Interviewer: What surface does this minibinder cover?

Designer: A patch made mostly of loops, where aromatic side chains and prolines lie among charged residues. The target is the N-terminal domain of a bacterial protein related to the thiol:disulfide interchange protein DsbD.

Interviewer: The target sequence is MNCFSRIAGIALCAAAAFAQAPSSGVLTVTEPAKLIVKRTENPAFELKVSLRPGYHANSNTPTEEYLIPFKLTWEPGALEVAEVVYPKPKLEKYDFTDKPISVFGGEFSVVTKFKRAANPALGPGYITGKLRYQACNDKMCLPPKSVEIRLPILMQ

The starting binder is SREQMRKDALDMLEIFLRKLRENEIKPKEVIPFLPGIKEVEDPEVKRVLREVVEEIGKKGESFKL

Modelled complex:
């Protein structure tokens, strides 16, 4: 209707949306904000995760041996991992399983509690994380994938 | 990485083979994972995938390779 009278707008909107959408696969994460790390604190980082409607991911506590767990890991550096806190999973029954499986869906957060390494490099830097996951819909499971997480930090 | 995809696929397939042969898993629980594994371009993955499909066939199901 009005879209055709704005041909440049329709073409830009459709092409832009379509061209940008492929980079936003089934799972997306919010780009990390810089983490300011003071000498007297143990910082925490909240990784915000979103799954496309109709998809779920295996939780960090899968119920079957063949299910690839949701797992966030970090390379050693100025910060060390004290704990990774996952949300409470849901038990969901799907047509292809006899038993419910443990999943994450929708929008949720994974919180990493850090502590300072011994003699860390001070000033600006970053630490690298990897989020490994396997997403499924109600009919099939996608191959496991990993997302690189670059967390900018300022070590004071 | 391609190495991680290969490892993940083989790990799943080996579990599927063992459980199918021991009657510990039903073909309907295995089949949803096979399309993703089929996309892995690795000769060993393809070989073991064929073994899984054969086991499924013995139990009355099929998956197109």
């Amino acid at each position: 209707m009005n879209c055709f009278s704005r041909i440049a707008g329709i073409a830009l909107c459709a092409a832009a949306a379509f061209a940008q959408a492929p980079s936003s696969g089934v799972l997306t994460v919010t780009e990390p904000a810089k983490l300011i790390v003071k000498r007297t604190e143990n910082p925490a980082f909240e990784l915000k995760v979103s799954l496309r409607p109709g998809y779920h991911a295996n939780s960090n506590t899968p119920t079957e041996e063949y299910l690839i767990p949701f797992k966030l890991t970090w390379e050693p550096g100025a910060l060390e991992v004290a704990e990774v806190v996952y949300p409470k999973p849901k038990l969901e029954k799907y047509d292809f399983t006899d038993k419910p499986i443990s999943v994450f869906g929708g929008e949720f957060s994974v919180v990493t509690k850090f502590k300072r390494a011994a003699n860390p490099a001070l000033g600006p830097g970053y630490i690298t994380g990897k989020l490994r996951y396997q997403a499924c819909n109600d009919k099939m499971c996608l191959p496991p994938k990993s997302v690189e997480i670059r967390l900018p930090i300022l070590m004071q | 990485s391609r190495e991680q995809m290969r490892k993940d696929a083989l790990d799943m397939l080996e579990i599927f083979l063992r459980k199918l042969r021991e009657n510990e898993i039903k073909p309907k629980e295995v089949i949803p994972f096979l399309p993703g594994i089929k996309e892995v371009e690795d000769p060993e993955v393809k070989r073991v995938l064929r073994e899984v499909v054969e086991e499924i066939g013995k139990k009355g199901e099929s998956f197109k390779l």

How should we read the comparisons?

Designer: All structures and changes in binding come from computation, not experiment. Each mutant is compared with the parent, the best design so far. Residues we name up to position 64 are the binder's, and higher numbers are the target's.

Interviewer: Take glutamine 4 to glutamate with phenylalanine 33 to valine. Gln4 grazes Arg132, while Phe33, in the second helix, lies against Tyr66, Leu67, Gln134 and Cys141.

Designer: The mutant comes out far behind in the prediction, with no reliable placement on the target. Valine probably cannot fill the ring's space, though the glutamate may contribute.

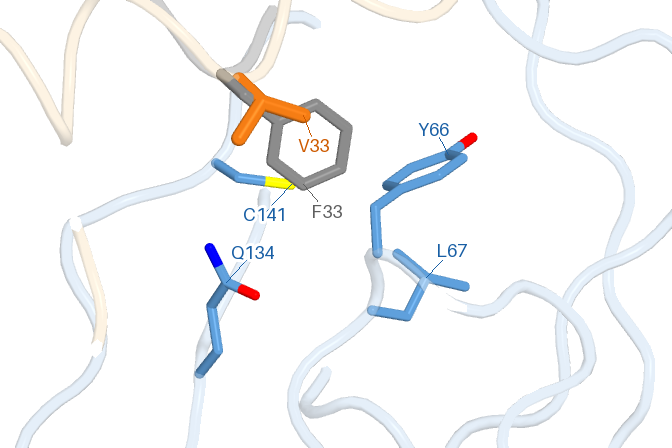
Phenylalanine 33 to valine beside Tyr66, Leu67, Gln134 and Cys141, with the old side chain gray, the new orange and the target blue. The close-ups each come from a single predicted structure, whose polar contacts are dashed; the text goes by what most predictions agree on, which may be fewer bonds.

Interviewer: What about glutamate 24 to lysine and glutamate 39 to isoleucine? Glu24, in a loop, has no lasting partner, and Glu39 brushes Pro143.

Designer: This is predicted to bind better and becomes the parent. Lys24 stays free and Ile39 only brushes Pro143, so contacts don't explain the gain.

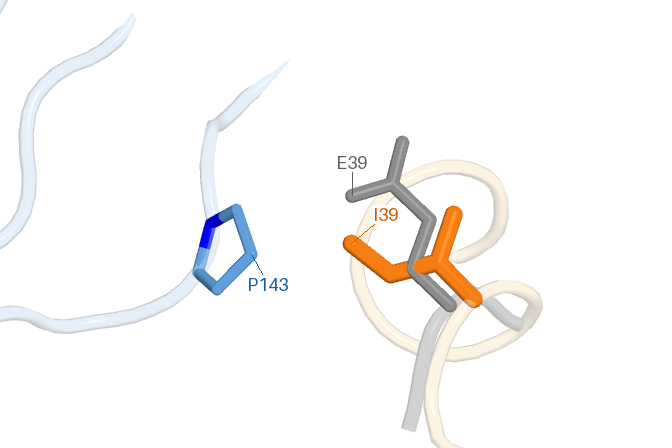
Glutamate 39 to isoleucine near Pro143.

Interviewer: Now isoleucine 15 to phenylalanine, phenylalanine 33 to histidine and glycine 36 to leucine. Ile15 meets Glu65 and Tyr66, Phe33 sits by Tyr66 and Leu67, and Gly36 skims Cys141 and Pro143.

Designer: It is far inferior by the score, and its position is uncertain. Polar histidine may suit that greasy spot poorly, but no mutation is isolated.

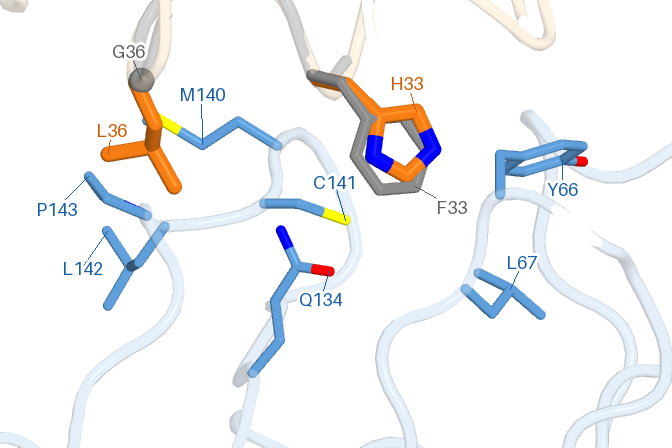
Phenylalanine 33 to histidine and glycine 36 to leucine, laid onto the parent's pose near Tyr66, Leu67, Cys141 and Pro143.

Interviewer: And isoleucine 15 to leucine alone, in the first helix against Glu65 and Tyr66?

Designer: The modelled interface deteriorates sharply. Leucine keeps both partners. Elsewhere, Lys19 leans on Glu65, Glu29 hydrogen-bonds to Tyr66, and Pro32 leaves Met140. Isoleucine's shape may matter, but these shifts hardly explain so large a loss.

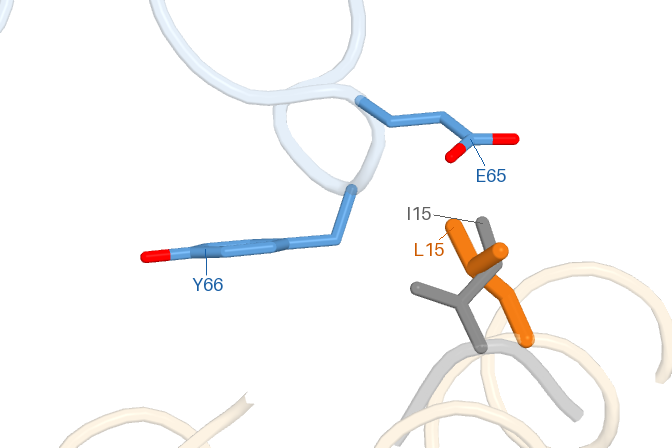
Isoleucine 15 to leucine beside Glu65 and Tyr66.

Interviewer: Aspartate 8 to tyrosine? Asp8, in the first helix, forms a salt bridge with Arg132 and touches Pro144.

Designer: The modelled interface improves, and tyrosine is carried forward. Its ring covers Ile68, Pro143 and Pro144, and it hydrogen-bonds to Gln134. Met5 also reaches Pro143, while Met12 trades Pro144 for Tyr66. Broader nonpolar contact probably outweighs the lost salt bridge here.

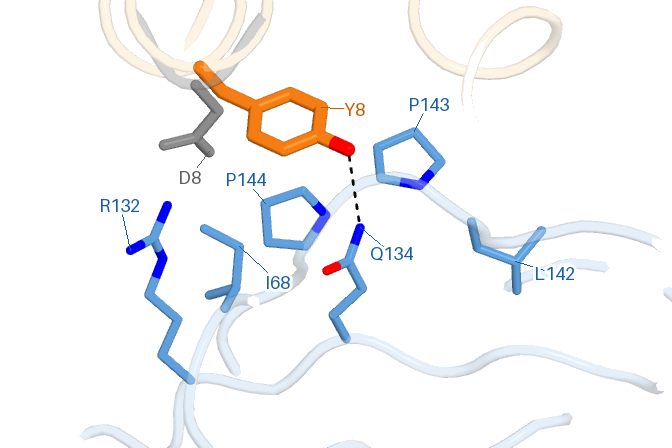
Aspartate 8 to tyrosine among Ile68, Arg132, Gln134, Pro143 and Pro144.

Interviewer: Consider lysine 19 to leucine, isoleucine 25 to phenylalanine and proline 32 to aspartate. Lys19 pairs with Glu65 and Ile25 touches Tyr66. Pro32 rests on Phe96 and Met140, with a backbone hydrogen bond to Cys141.

Designer: Predicted binding is much worse, and no dependable arrangement emerges. Putting a charge among nonpolar groups could be costly, as could losing the lysine's pairing.

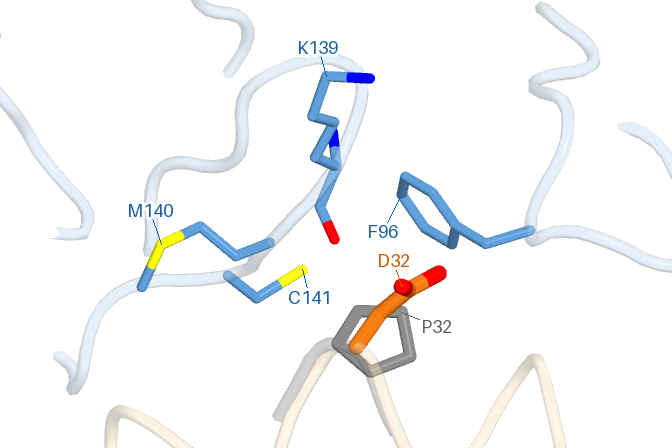
Proline 32 to aspartate, laid onto the parent's pose near Phe96, Met140 and Cys141.

Interviewer: Phe16 lies against Tyr66. What does phenylalanine 16 to asparagine do?

Designer: It falls far behind in the prediction and has no convincing placement. A small amide presumably cannot replace the snug fit between the rings.

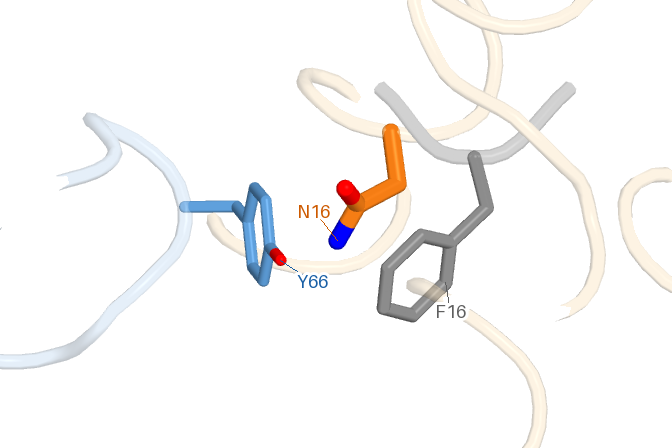
Phenylalanine 16 to asparagine beside Tyr66.

Interviewer: How about methionine 12 to asparagine with glycine 36 to tryptophan? Met12 touches Tyr66, and Gly36 hardly reaches Pro143.

Designer: The score is about level, so the parent stays. Asn12 hydrogen-bonds to the Tyr66 backbone, and Trp36 spreads over Cys141, Leu142, Pro143 and Pro144. However, Tyr8 gives up Gln134 and Pro143 for Arg132. The two large rings may compete for room.

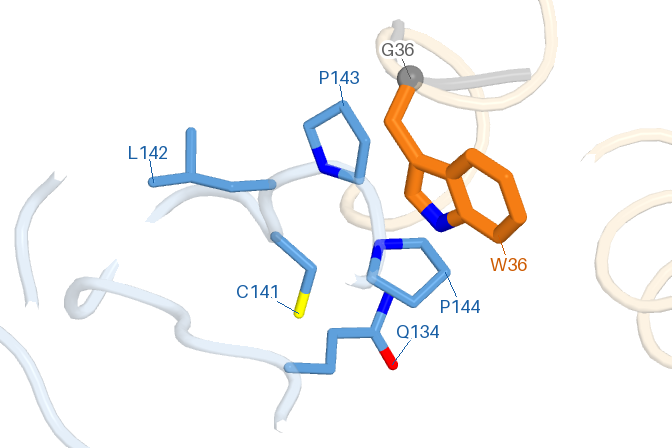
Glycine 36 to tryptophan along Cys141, Leu142, Pro143 and Pro144.

Interviewer: Next is isoleucine 15 to phenylalanine with lysine 28 to arginine. Ile15 contacts Glu65 and Tyr66, and Lys28 sits near the like-charged Lys93.

Designer: This mutant is predicted to bind far worse. Arg28 gains a salt bridge with Asp98 and a hydrogen bond to the Asp95 backbone. Phe15 keeps isoleucine's partners, but Arg18 and Lys19 lose their salt bridges with Glu65, perhaps disturbed by the ring.

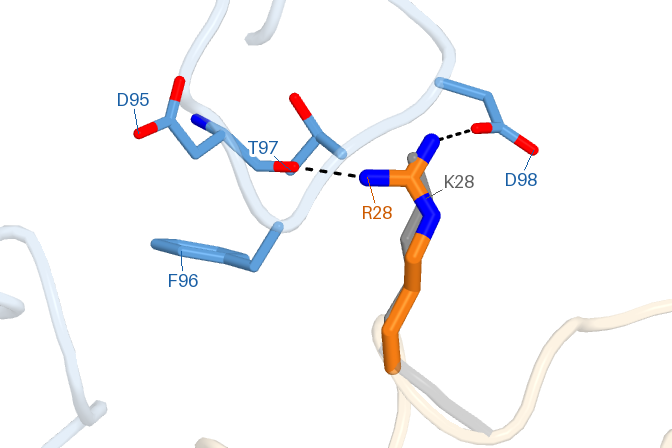
Lysine 28 to arginine near Asp95 and Asp98, with the old binder laid onto the new pose.

Interviewer: Tyrosine 8 to arginine? Tyr8 covers Ile68, Pro143 and Pro144 and hydrogen-bonds to Gln134.

Designer: By the score it is greatly inferior, with no trustworthy bound position. Arginine removes the ring and probably brings a repelling charge near Arg132.

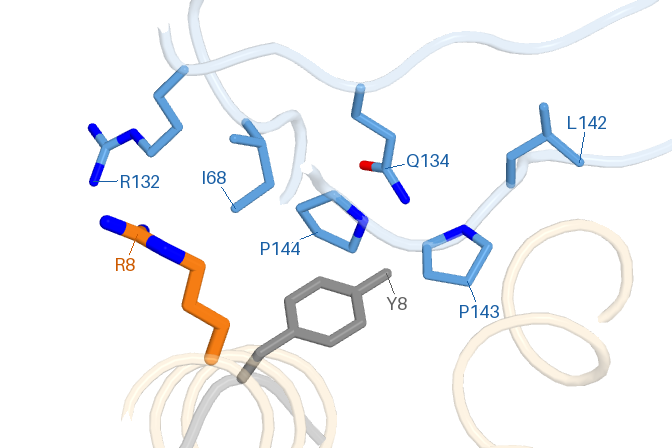
Tyrosine 8 to arginine near Ile68, Arg132, Gln134 and Pro144.

Interviewer: And lysine 64 to glutamate, in a loop with no persistent target contact?

Designer: The prediction is essentially unchanged, and the parent is kept. Glutamate finds no partner either, which likely explains the indifference.

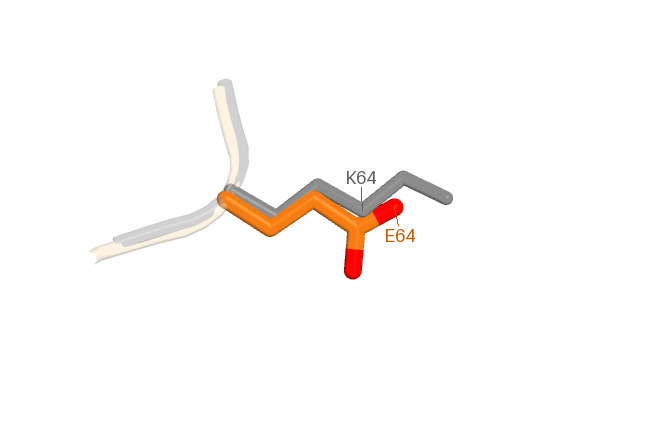
Lysine 64 to glutamate, with no target residue close enough to draw.

Interviewer: Take phenylalanine 16 to tryptophan, glutamate 29 to phenylalanine and proline 32 to serine. Phe16 meets Tyr66, Glu29 presses against the like-charged Asp98, and Pro32 touches Phe96, Met140 and Cys141.

Designer: The modelled interface deteriorates greatly. Trp16 still meets Tyr66, and Phe29 reaches Tyr66, Phe96 and Thr97. Ser32 keeps the backbone hydrogen bond but loses Met140, and Lys26 loses its salt bridge with Asp98. Those losses may outweigh the added packing.

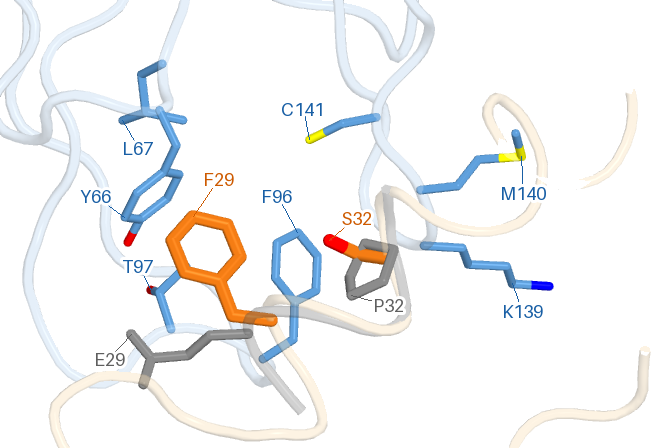
Glutamate 29 to phenylalanine and proline 32 to serine near Tyr66, Phe96, Met140 and Cys141.

Interviewer: What of phenylalanine 16 to valine, by Tyr66, with glutamate 29 to tyrosine, by Asp98?

Designer: That pair comes out a long way behind in the prediction. Val16 still touches Tyr66, and Tyr29 lies along Phe96, Thr97 and Asp98. But Lys26 leaves Asp98 and Pro32 leaves Met140. Either the smaller valine or the bulkier tyrosine could be responsible.

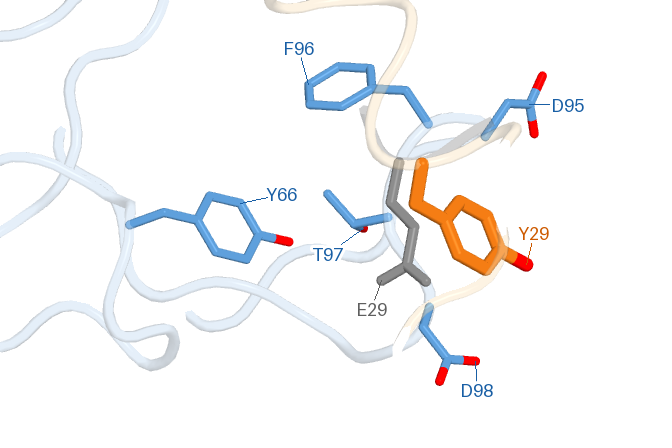
Glutamate 29 to tyrosine beside Phe96, Thr97 and Asp98.

Interviewer: Tyrosine 8 to isoleucine with glutamate 29 to asparagine? Tyr8 spans Ile68, Gln134, Pro143 and Pro144, and Glu29 abuts Asp98.

Designer: Binding is predicted to be much worse, although Asn29 hydrogen-bonds to the Phe96 backbone and Lys28 pairs with Asp98. Ile8 retains only Ile68 and Pro144. Having no polar group for Gln134 or Arg132 may hurt it.

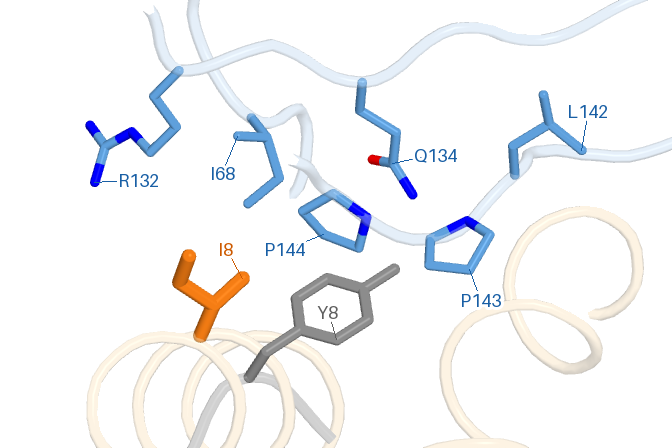
Tyrosine 8 to isoleucine near Ile68, Gln134, Pro143 and Pro144.

Interviewer: Now tyrosine 8 to aspartate, methionine 12 to asparagine and glycine 36 to tryptophan. Tyr8 has those same partners, Met12 touches Tyr66, and Gly36 skims Pro143.

Designer: This comes out ahead in the prediction and becomes the parent. Asp8 touches Ile68 and Pro144 and restores the Arg132 salt bridge. Asn12 bonds to the Tyr66 backbone, and Trp36 covers Cys141 through Pro144. The same pair was neutral alongside Tyr8, so aspartate suits this setting better, perhaps by leaving the tryptophan room.

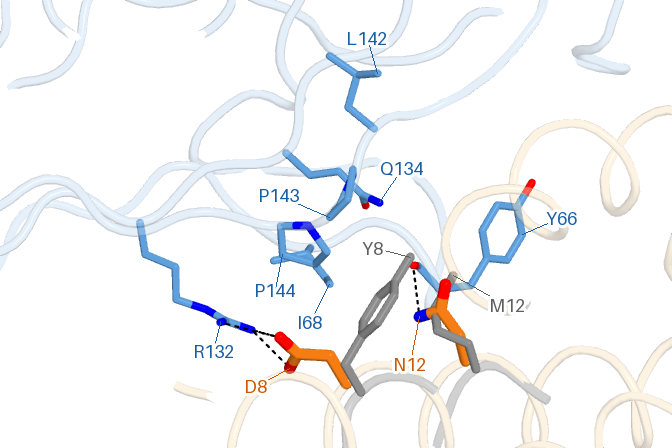
Tyrosine 8 to aspartate and methionine 12 to asparagine near Tyr66, Ile68, Arg132 and Pro144.

Interviewer: How about aspartate 8 to tyrosine, lysine 28 to phenylalanine and glutamate 29 to serine? Asp8 pairs with Arg132, Lys28 grazes Asp95 through Thr97, and Glu29 adjoins Asp98.

Designer: The result is far inferior by the score. Tyr8 hydrogen-bonds to Arg132, Phe28 meets Phe96, and Ser29 bonds to Asp98 and the Phe96 backbone. Yet the binder shifts, and both the Asp8 and Lys26 salt bridges disappear, which plausibly costs more.

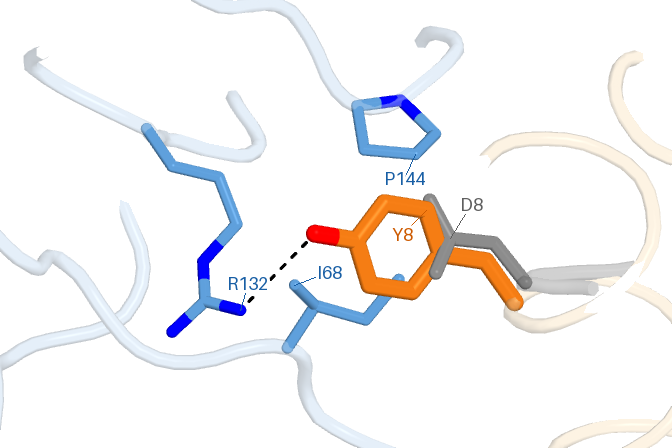
Aspartate 8 to tyrosine beside Ile68, Arg132 and Pro144.

Interviewer: Consider isoleucine 15 to leucine, phenylalanine 16 to arginine and phenylalanine 33 to tyrosine. All three touch Tyr66, with Ile15 also on Glu65 and Phe33 on Leu67 and Cys141.

Designer: The modelled interface deteriorates severely. Leu15 and Arg16 keep their partners, while Tyr33 trades Tyr66 for Gln134. The fit around Tyr66 may suffer, though leucine was already costly alone, so tyrosine's own effect is unclear.

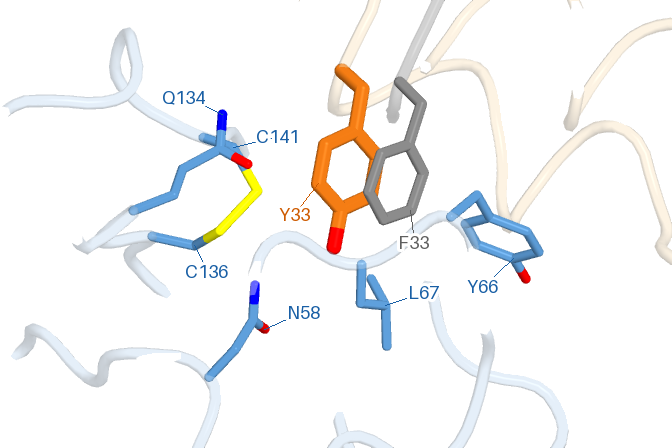
Phenylalanine 33 to tyrosine among Tyr66, Leu67, Gln134 and Cys141.

Interviewer: And phenylalanine 33 to leucine with tryptophan 36 to threonine? Phe33 contacts Tyr66, Leu67 and Cys141, and Trp36 covers Cys141 through Pro144.

Designer: It is predicted to bind far worse, and its placement is unresolved. Removing both rings probably strips away too much packing.

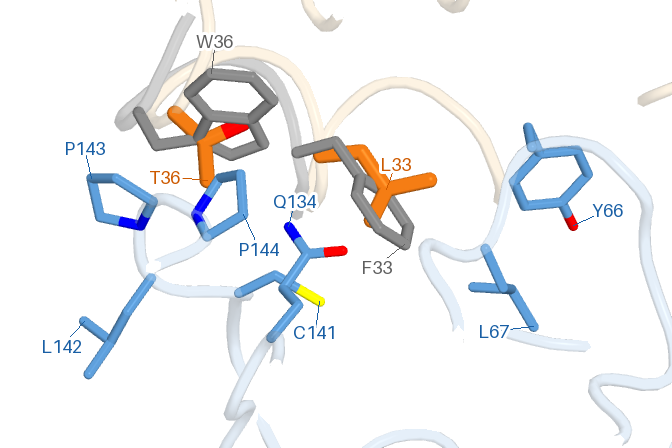
Phenylalanine 33 to leucine and tryptophan 36 to threonine near Tyr66, Leu67 and Cys141 through Pro144.

Interviewer: Which design is best overall?

Designer: The one carrying Asn12, Lys24, Trp36 and Ile39, with Asp8 restored. It is far superior to the start by the score, and its interface is confidently predicted.

Its sequence is SREQMRKDALDNLEIFLRKLRENKIKPKEVIPFLPWIKIVEDPEVKRVLREVVEEIGKKGESFKL

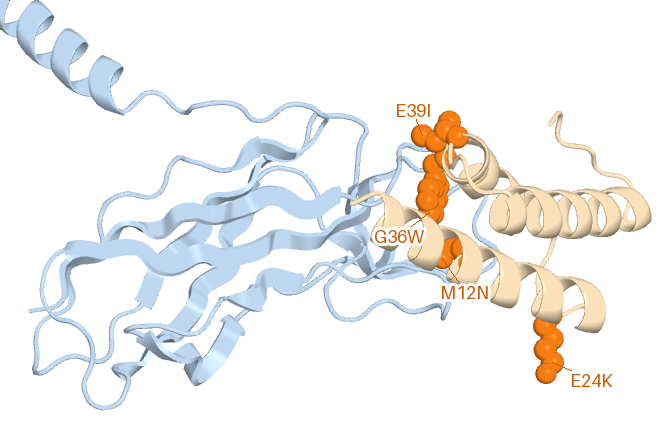
The final complex, with the target pale blue, the binder pale orange and side chains differing from the start as orange spheres.

Interviewer: So what does this target want from a binder?

Designer: The predictions favor closely fitted nonpolar side chains around the target's Tyr66: Ile15, Phe16 and Phe33, with Ile25 alongside. They favor Pro32 against Phe96 and Met140, its backbone bonded to Cys141. Pro143 and Pro144 suit an aromatic cover, either Tyr8 or, better, Trp36 accompanied by Asp8 and the backbone-bonding Asn12. At the edges, they favor opposite charges: Asp8 with Arg132, Arg18 with Glu65, and Lys26 with Asp98.

They disfavor arginine at 8, asparagine at 16, and even leucine at 15. Every mutant replacing Phe33 or Glu29 also falls behind, although always with other mutations present. Above all, avoid trading the fit around Tyr66 or established salt bridges for new contacts elsewhere.